# Designing a minibinder against a DUF1905 protein

The target is a DUF1905 domain-containing protein from Bacteroidota: MTDILLIDAVLPVQKFEGKGGWTYVALPTVAQNPRNPFGWLQVKGSIDSYQLSRYKLMPMGNGHLFLPLKAELRKQIKKQVGDSVHVQLFLDESPFSIPFEFTECLALDSFAEKVFYNLNESQQETFIKWIFSAKNEDIRVERMAQTLKDLTNGLGKPSR

The starting binder has 88 residues: DEFEEFAERVKRDNVRFALENNPGISYRELRRDVRLLLREYVYMPRHGGEQPDFGEVDDEELEELEREVAELERSMPDVREIAREILQ

Modelled complex:
């Protein structure tokens, strides 16, 4: 079992200053994934002593990706803008988790179920994000029903 | 401002990347994909750099994010316009 190493380097902690900002590490040597919208990657590994899994690298708008550093991570490794961190990241091929609520819904319609599982992960995620972005249960049920109709009509993403 | 410039750069880069890797993408698909990405970048500053879990965002916050993304996009070229520049 061999993980695919993406980067192992000492890199500076930076901060994007616009609109309240965020703290990040730029990853100029990590290639975007052409199979995903926007080239995003899911990774695992470590930054100093902090362990990461199923962590999404985000596009910078210059062909490169960055690793956003959330507040709890920064607090644990005790680093701030201008400090250096040791970043070791591997490709994390762990599948996108489909919520059980939706898998139960799909089981009610074998044709839509077959269509959904033949979609690539990006298409599946688009439906899931749309459905579960609604906190109201009745709205989620409506979106799941609409998703079954869209799948039956051969759509690879929400019509709405 | 600095965020608006970043957001436009991200939008342009993502349109280019999508056209290169999914040349049959529809205008509607491309527009929706870009709006979803921009929503993440509007969300992050409000939440200390956290990426969104949309199941945890209430309907009122979601509406506000969509309004802010819409306002942000009014300051930028449309995805169709960007695509034309790239495909020239």

## The site

The binder's first two helices lie across target strands bearing F16, W22, M58 and F66, and reach the loops around K19, F38 and G61. Charged target residues K19, K56 and K70 border this largely nonpolar surface.

All structures and binding effects here are computed estimates, untested by experiment. Each variant is built on, and compared with, the best design so far, called the incumbent.

## E2R, E29D and E50D

Binder E2 rests on target F16, loop residue E50 rests on target K70, and E29 has no steady partner. Under these edits, predicted affinity holds steady, and the starting design remains the incumbent. R2 moves to target E17, while D50 adds a hydrogen bond to the target's A71 backbone, with no evident net benefit.

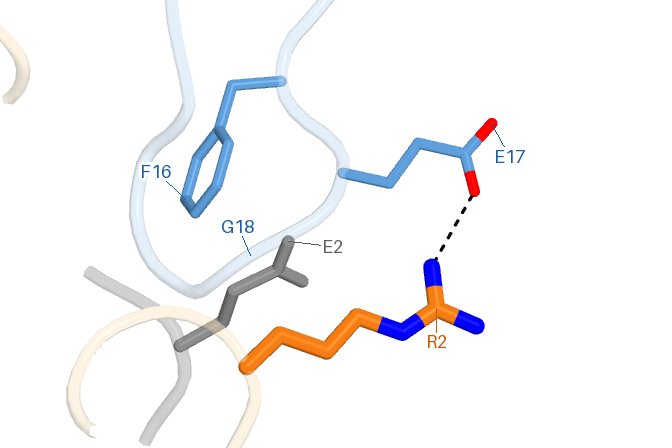
E2R beside target F16, E17 and G18, with the old side chain gray, the new one orange and target residues blue. These views use one predicted model apiece and draw its polar contacts as dashes; the text goes by what most predictions agree on, which may be fewer bonds.

## V57E

V57 sits in a binder loop, without lasting target contact. When you put glutamate there, predicted affinity falls. E57 only grazes target K135, and the binder shifts, loosening the start of helix 1. The added charge may alter the loop's conformation.

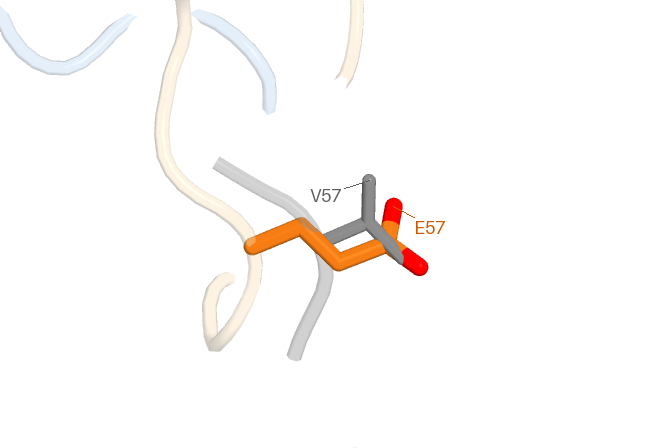
V57E, with the old binder laid onto the new pose and no target residue close enough to draw.

## F3R

In helix 1, binder F3 lies against target F16, G18, K19 and W22. Modelled affinity is lower for F3R. Arginine reaches only target G20, and the pose moves. A long, positive side chain is probably ill suited to an aromatic patch beside a lysine.

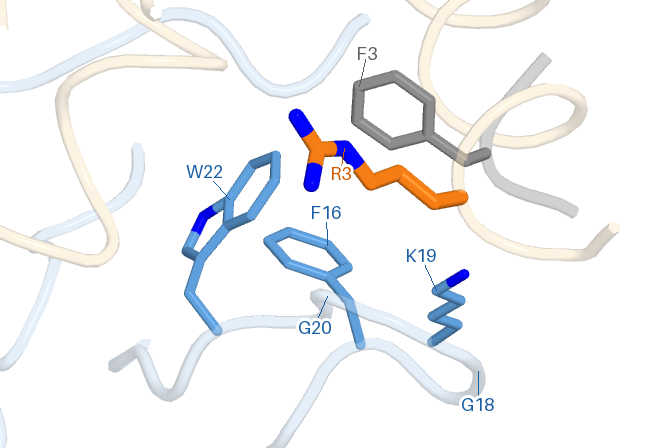
F3R with target F16, G18, K19, G20 and W22.

## D13R, E56Q and D58W

Binder D13, in helix 1, touches target G61; loop residues E56 and D58 have no steady partners. The short version: predicted binding is much worse. R13 still meets that glycine, but the binder shifts. Losing three negative charges may be costly against a lysine-bordered site, though no single edit can be blamed.

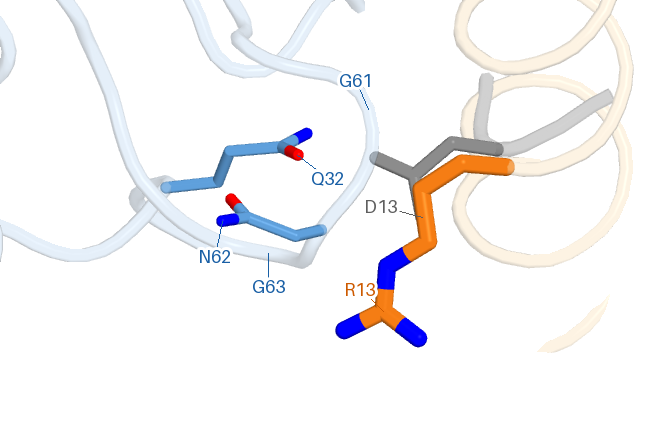
D13R near target Q32, G61, N62 and G63, with the old binder laid onto the new pose.

## P45A

Binder P45, in helix 2, contacts target K19, G20 and W22. The predicted effect of alanine is favorable, and this variant becomes the incumbent. A45 itself touches just the lysine, so extra packing there cannot explain the gain. Removing proline may let the helix settle more comfortably.

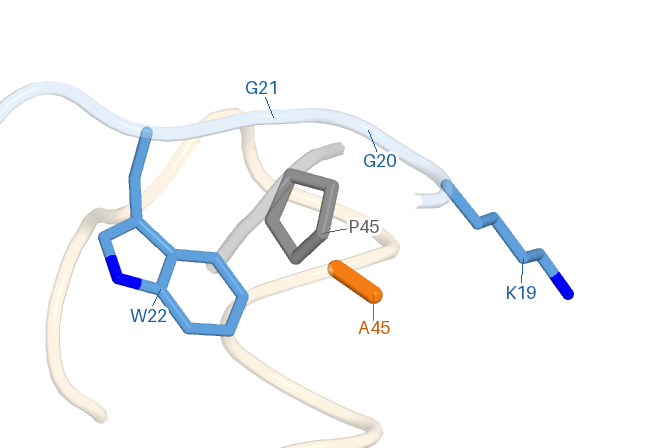
P45A beside target K19, G20, G21 and W22.

## Q51F

Binder loop residue Q51 hydrogen-bonds to the target's K56 backbone and touches target P68. Set against the incumbent, the variant's predicted affinity comes out even, so the edit is not kept. The ring lies against target K56, P68 and K70, perhaps just repaying the lost hydrogen bond.

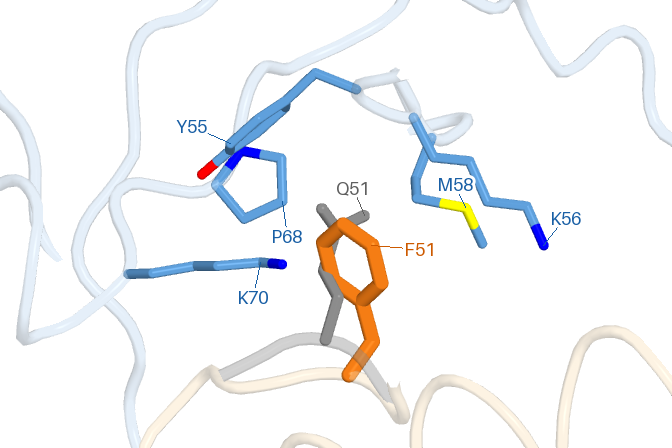
Q51F among target Y55, K56, M58, P68 and K70.

## N22Y, L37M and Q51F

Binder loop residue N22 has no steady contact, L37 in helix 2 touches target F38 and P59, and Q51 meets target K56 and P68. Under these edits, predicted affinity goes up, and all three enter the incumbent.

Y22 hydrogen-bonds to the target backbone at P34, N36 and F38. M37 adds target M58 to its partners, and F51 covers target Y55, K56, M58 and P68. More of helix 2 also gathers around target F38. Since Q51F alone is predicted to be neutral, the gain probably needs at least one of the other edits.

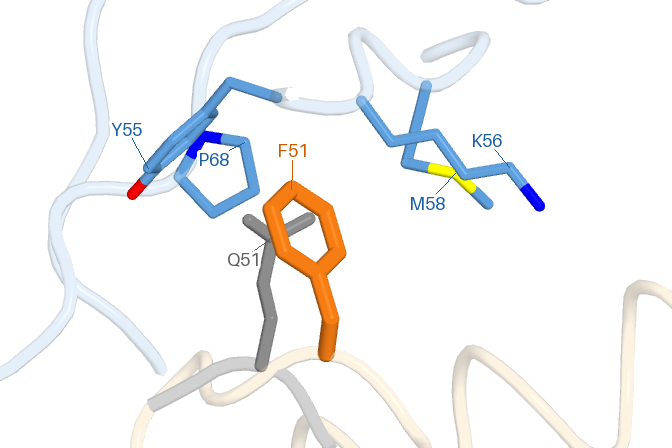
Q51F with target Y55, K56, M58 and P68.

## R9G

In helix 1, binder R9 hydrogen-bonds to the target's M60 backbone and leans on target G61. When you put glycine in its place, modelled affinity falls. G9 scarcely reaches that loop. The cost likely combines a lost hydrogen bond with glycine's tendency to weaken helices.

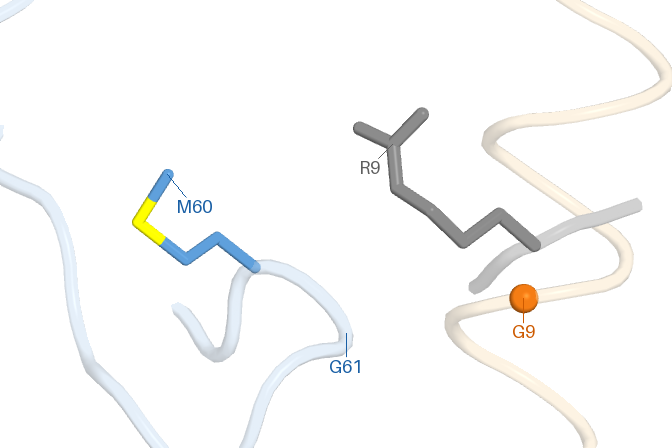
R9G beside target M60 and G61.

## Y22K and Y41D

Binder Y22 holds the target's P34 loop. Binder Y41, in helix 2, sits against target W22, M58 and F66 and hydrogen-bonds to the backbone of target P59. Predicted affinity worsens sharply, and the model finds no reliable placement for the binder. Burying aspartate in the nonpolar center is a plausible cause, although Y22K may contribute.

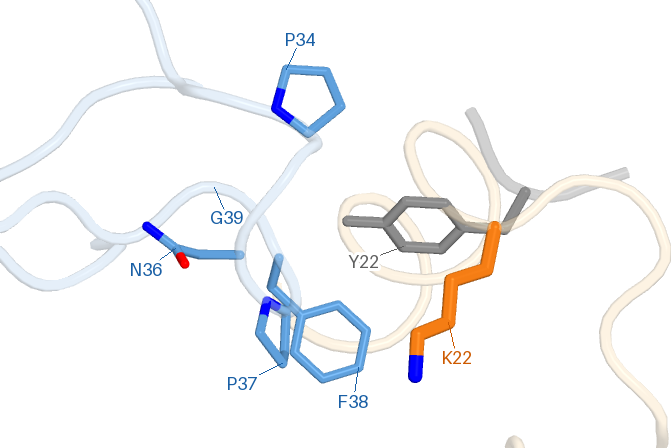
Y22K near target P34, N36, P37, F38 and G39, with the variant laid onto the earlier pose.

## M44Y

Binder M44, in helix 2, nestles against target W22, F66 and P68. In short, M44Y is expected to bind worse. Tyrosine keeps the aromatic partners but loses the proline, and contacts slip elsewhere. Its rigid ring may fit less well than an aliphatic chain.

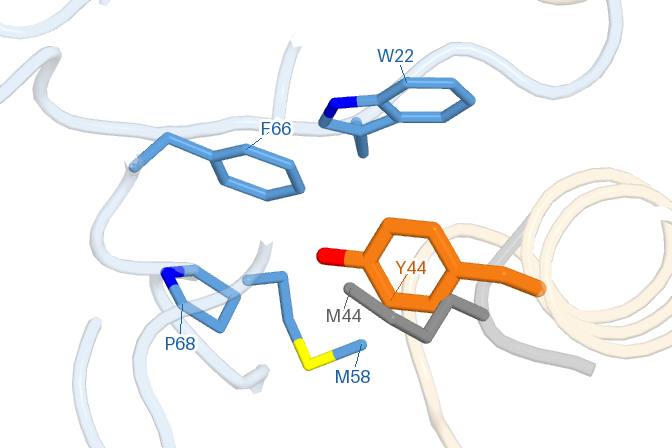
M44Y against target W22, M58, F66 and P68.

## L30V, L36F and E40D

Along binder helix 2, L30 touches target F38, L36 has no steady partner, and E40 forms a salt bridge with target K56 while touching target M58. The computed effect on binding is unfavorable. F36 finds target T126, but V30 loses its contact and D40 loses the bridge. The shortened side chains probably lack the reach.

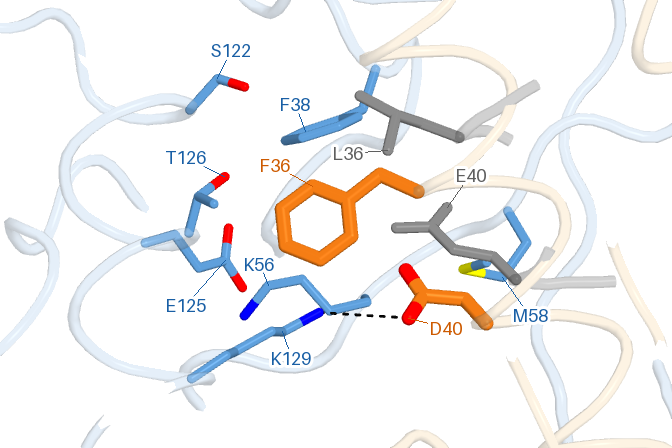
E40D and L36F with target F38, K56, M58, T126 and neighbors.

## F6Y and G55N

Binder F6, in helix 1, contacts target F16, W22 and M60; loop residue G55 brushes target W130, S133 and R143. Against the incumbent, predicted affinity comes out far behind. Y6 keeps the same partners, and N55 grazes target S122 and T126, so contacts explain little. A buried hydroxyl or a loop deprived of glycine's flexibility could be responsible.

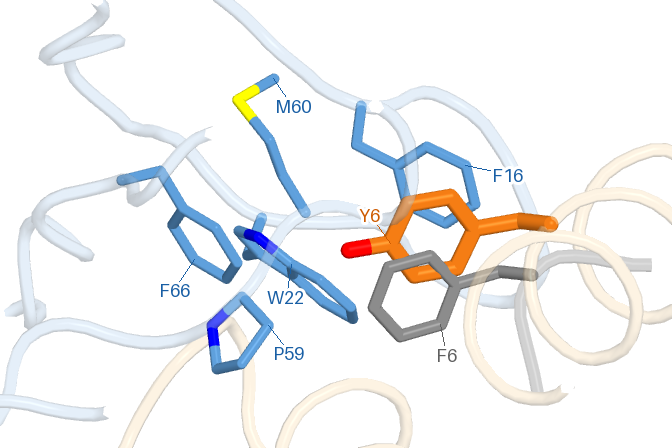
F6Y among target F16, W22, P59, M60 and F66.

## F17M and M44L

Binder F17, in helix 1, covers target Q32, P34, F38 and G39, while M44 meets target W22, F66 and P68. Under this pair, predicted affinity rises, and both edits join the incumbent.

L44 adds target M58 to its partners. M17 keeps only target Q32 and P34, and binder Y22 loses some loop contacts, but binder N14 now hydrogen-bonds to target Q32 and the F38 backbone. Leucine may fit more snugly, and methionine may make room for those bonds; their contributions cannot be separated.

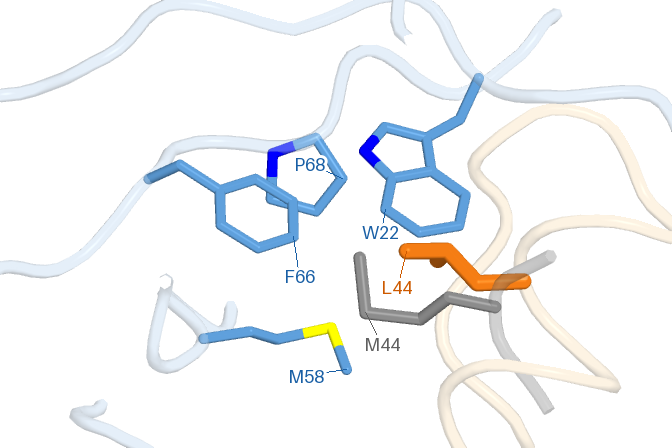
M44L against target W22, M58, F66 and P68.

## E40M, G48Y and E68W

Binder E40 now only skims target W40 and M58. The backbone of binder loop residue G48 hydrogen-bonds to target R74, and E68 in helix 3 pairs with target K19. When you make these edits, predicted affinity drops steeply, and no dependable pose emerges. Added bulk and the loss of two negative charges are both plausible causes.

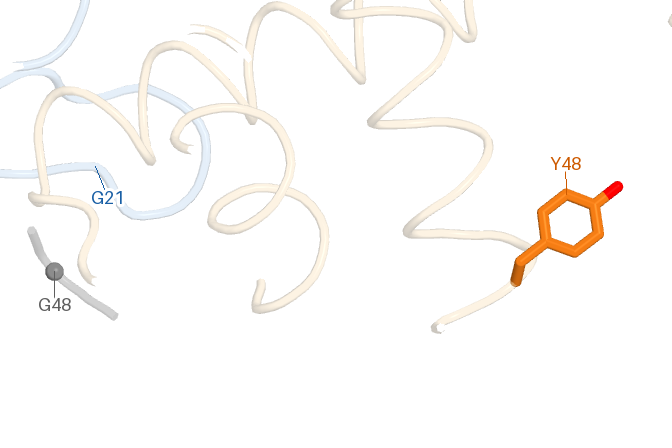
G48Y near target G21, with the variant laid onto the earlier pose.

## L44K

Binder L44 sits among target W22, M58, F66 and P68. Modelled affinity worsens with lysine. K44 retains only the methionine contact, and the binder shifts. This hollow likely disfavors charge, which is costly to strip of water.

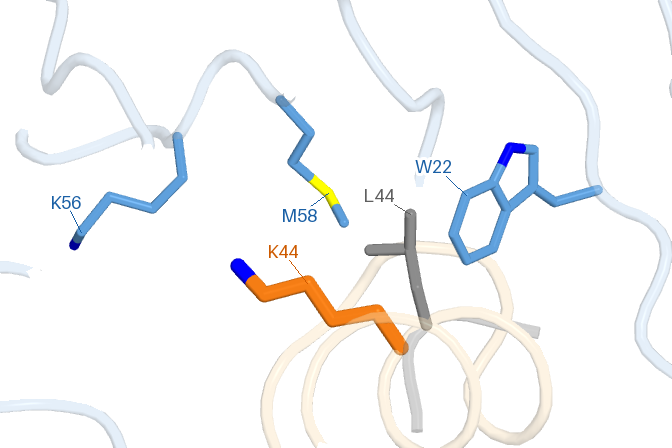
L44K near target W22, K56 and M58, with the old binder laid onto the new pose.

## G48S, E56L and E68K

Binder G48 bonds to target R74, E56 touches target S133, and E68 bridges to target K19. The short version: this variant is predicted to bind much more weakly. S48 preserves the backbone bond, but L56 and K68 lose their partners, and the pose changes. Charge reversal opposite the target's lysine is a likely contributor, though it is not tested alone.

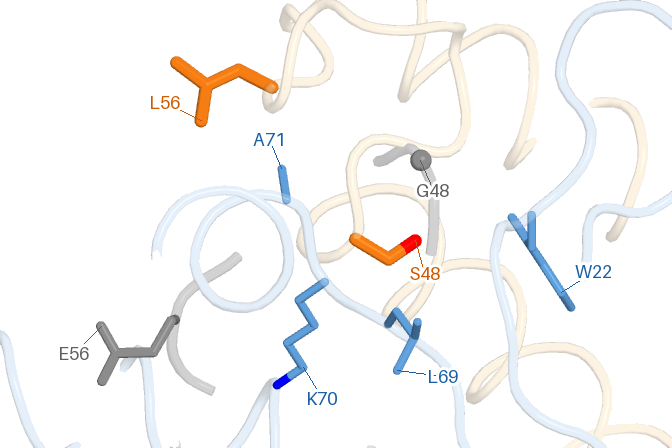
G48S and E56L with target W22, L69, K70 and A71, the old binder laid onto the new pose.

## M17F and E56F

Binder M17 contacts target Q32 and P34, and E56 rests on target S133. The predicted effect is strongly unfavorable. F56 keeps its partner and F17 regains target F38 and G39, but the binder moves and its N14 loses its hydrogen bonds. The restored ring may crowd out those bonds, or the loop may need its glutamate.

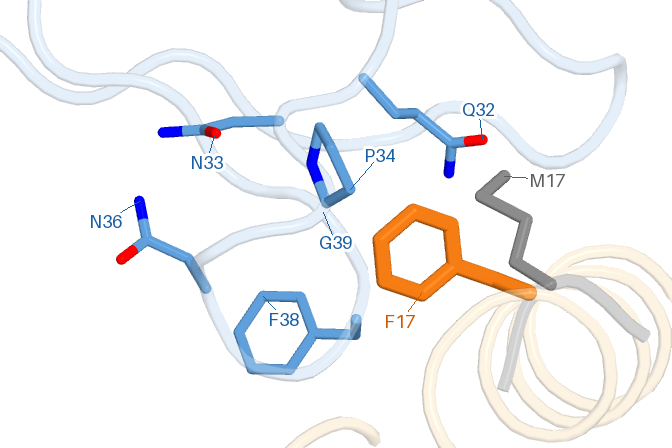
M17F beside target Q32, P34, F38 and G39, with the old binder laid onto the new pose.

## F3T

Binder F3 still lies against target F16, G18, K19 and W22. With threonine, predicted affinity comes out level with the incumbent, which stays. T3 trades that packing for a hydrogen bond to the target's K19 backbone. The ring thus seems dispensable, suggesting that F3R suffers from arginine's charge or length.

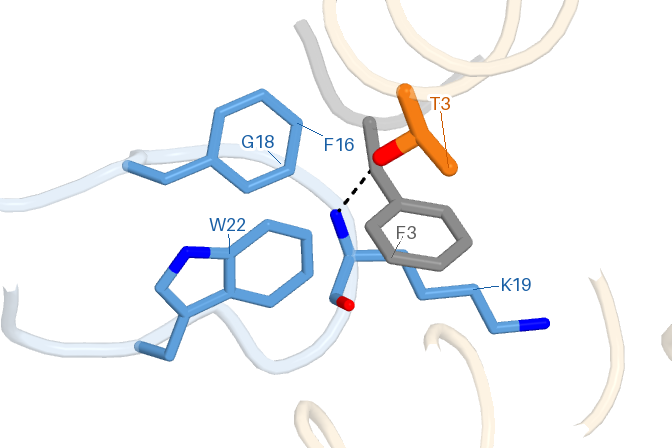
F3T with target F16, G18, K19 and W22.

## The final design

The best design carries F17M, N22Y, L37M, M44L, P45A and Q51F: DEFEEFAERVKRDNVRMALENYPGISYRELRRDVRLMLREYVYLARHGGEFPDFGEVDDEELEELEREVAELERSMPDVREIAREILQ

It is predicted to bind far better than the starting design, with a confidently modelled interface.

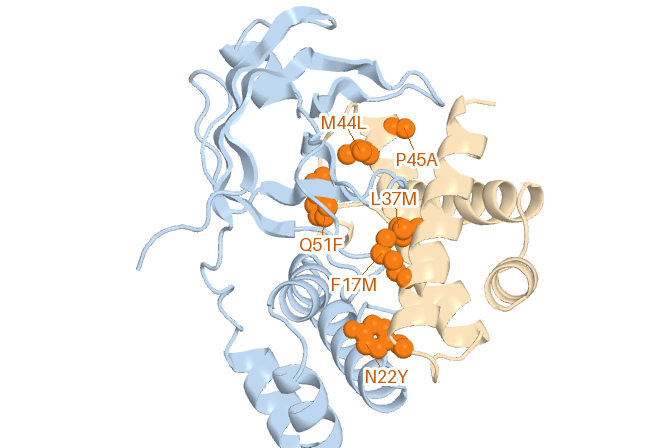
The final complex, with the target pale blue, the binder pale orange and changed side chains as orange spheres.

## What this target wants

The predictions favor a nonpolar center against target W22, M58, M60 and F66, supplied by binder F6, Y41 and L44, with F51 alongside and alanine rather than proline at 45. Position 44 appears to want an aliphatic chain, since tyrosine and lysine are both predicted to fare worse.

Around the target's P34 to F38 loop, they favor binder M17, Y22, L30 and M37 for packing and N14 for hydrogen bonds. Binder R9 secures the backbone of target M60, while position 3 accepts phenylalanine or threonine.

The predictions argue against arginine at binder position 3, glycine at 9, glutamate at 57 and charge in the center. It also seems prudent to keep binder G48, G55, D13, E40, E56 and E68: every variant replacing one is predicted to bind worse, though always alongside other edits.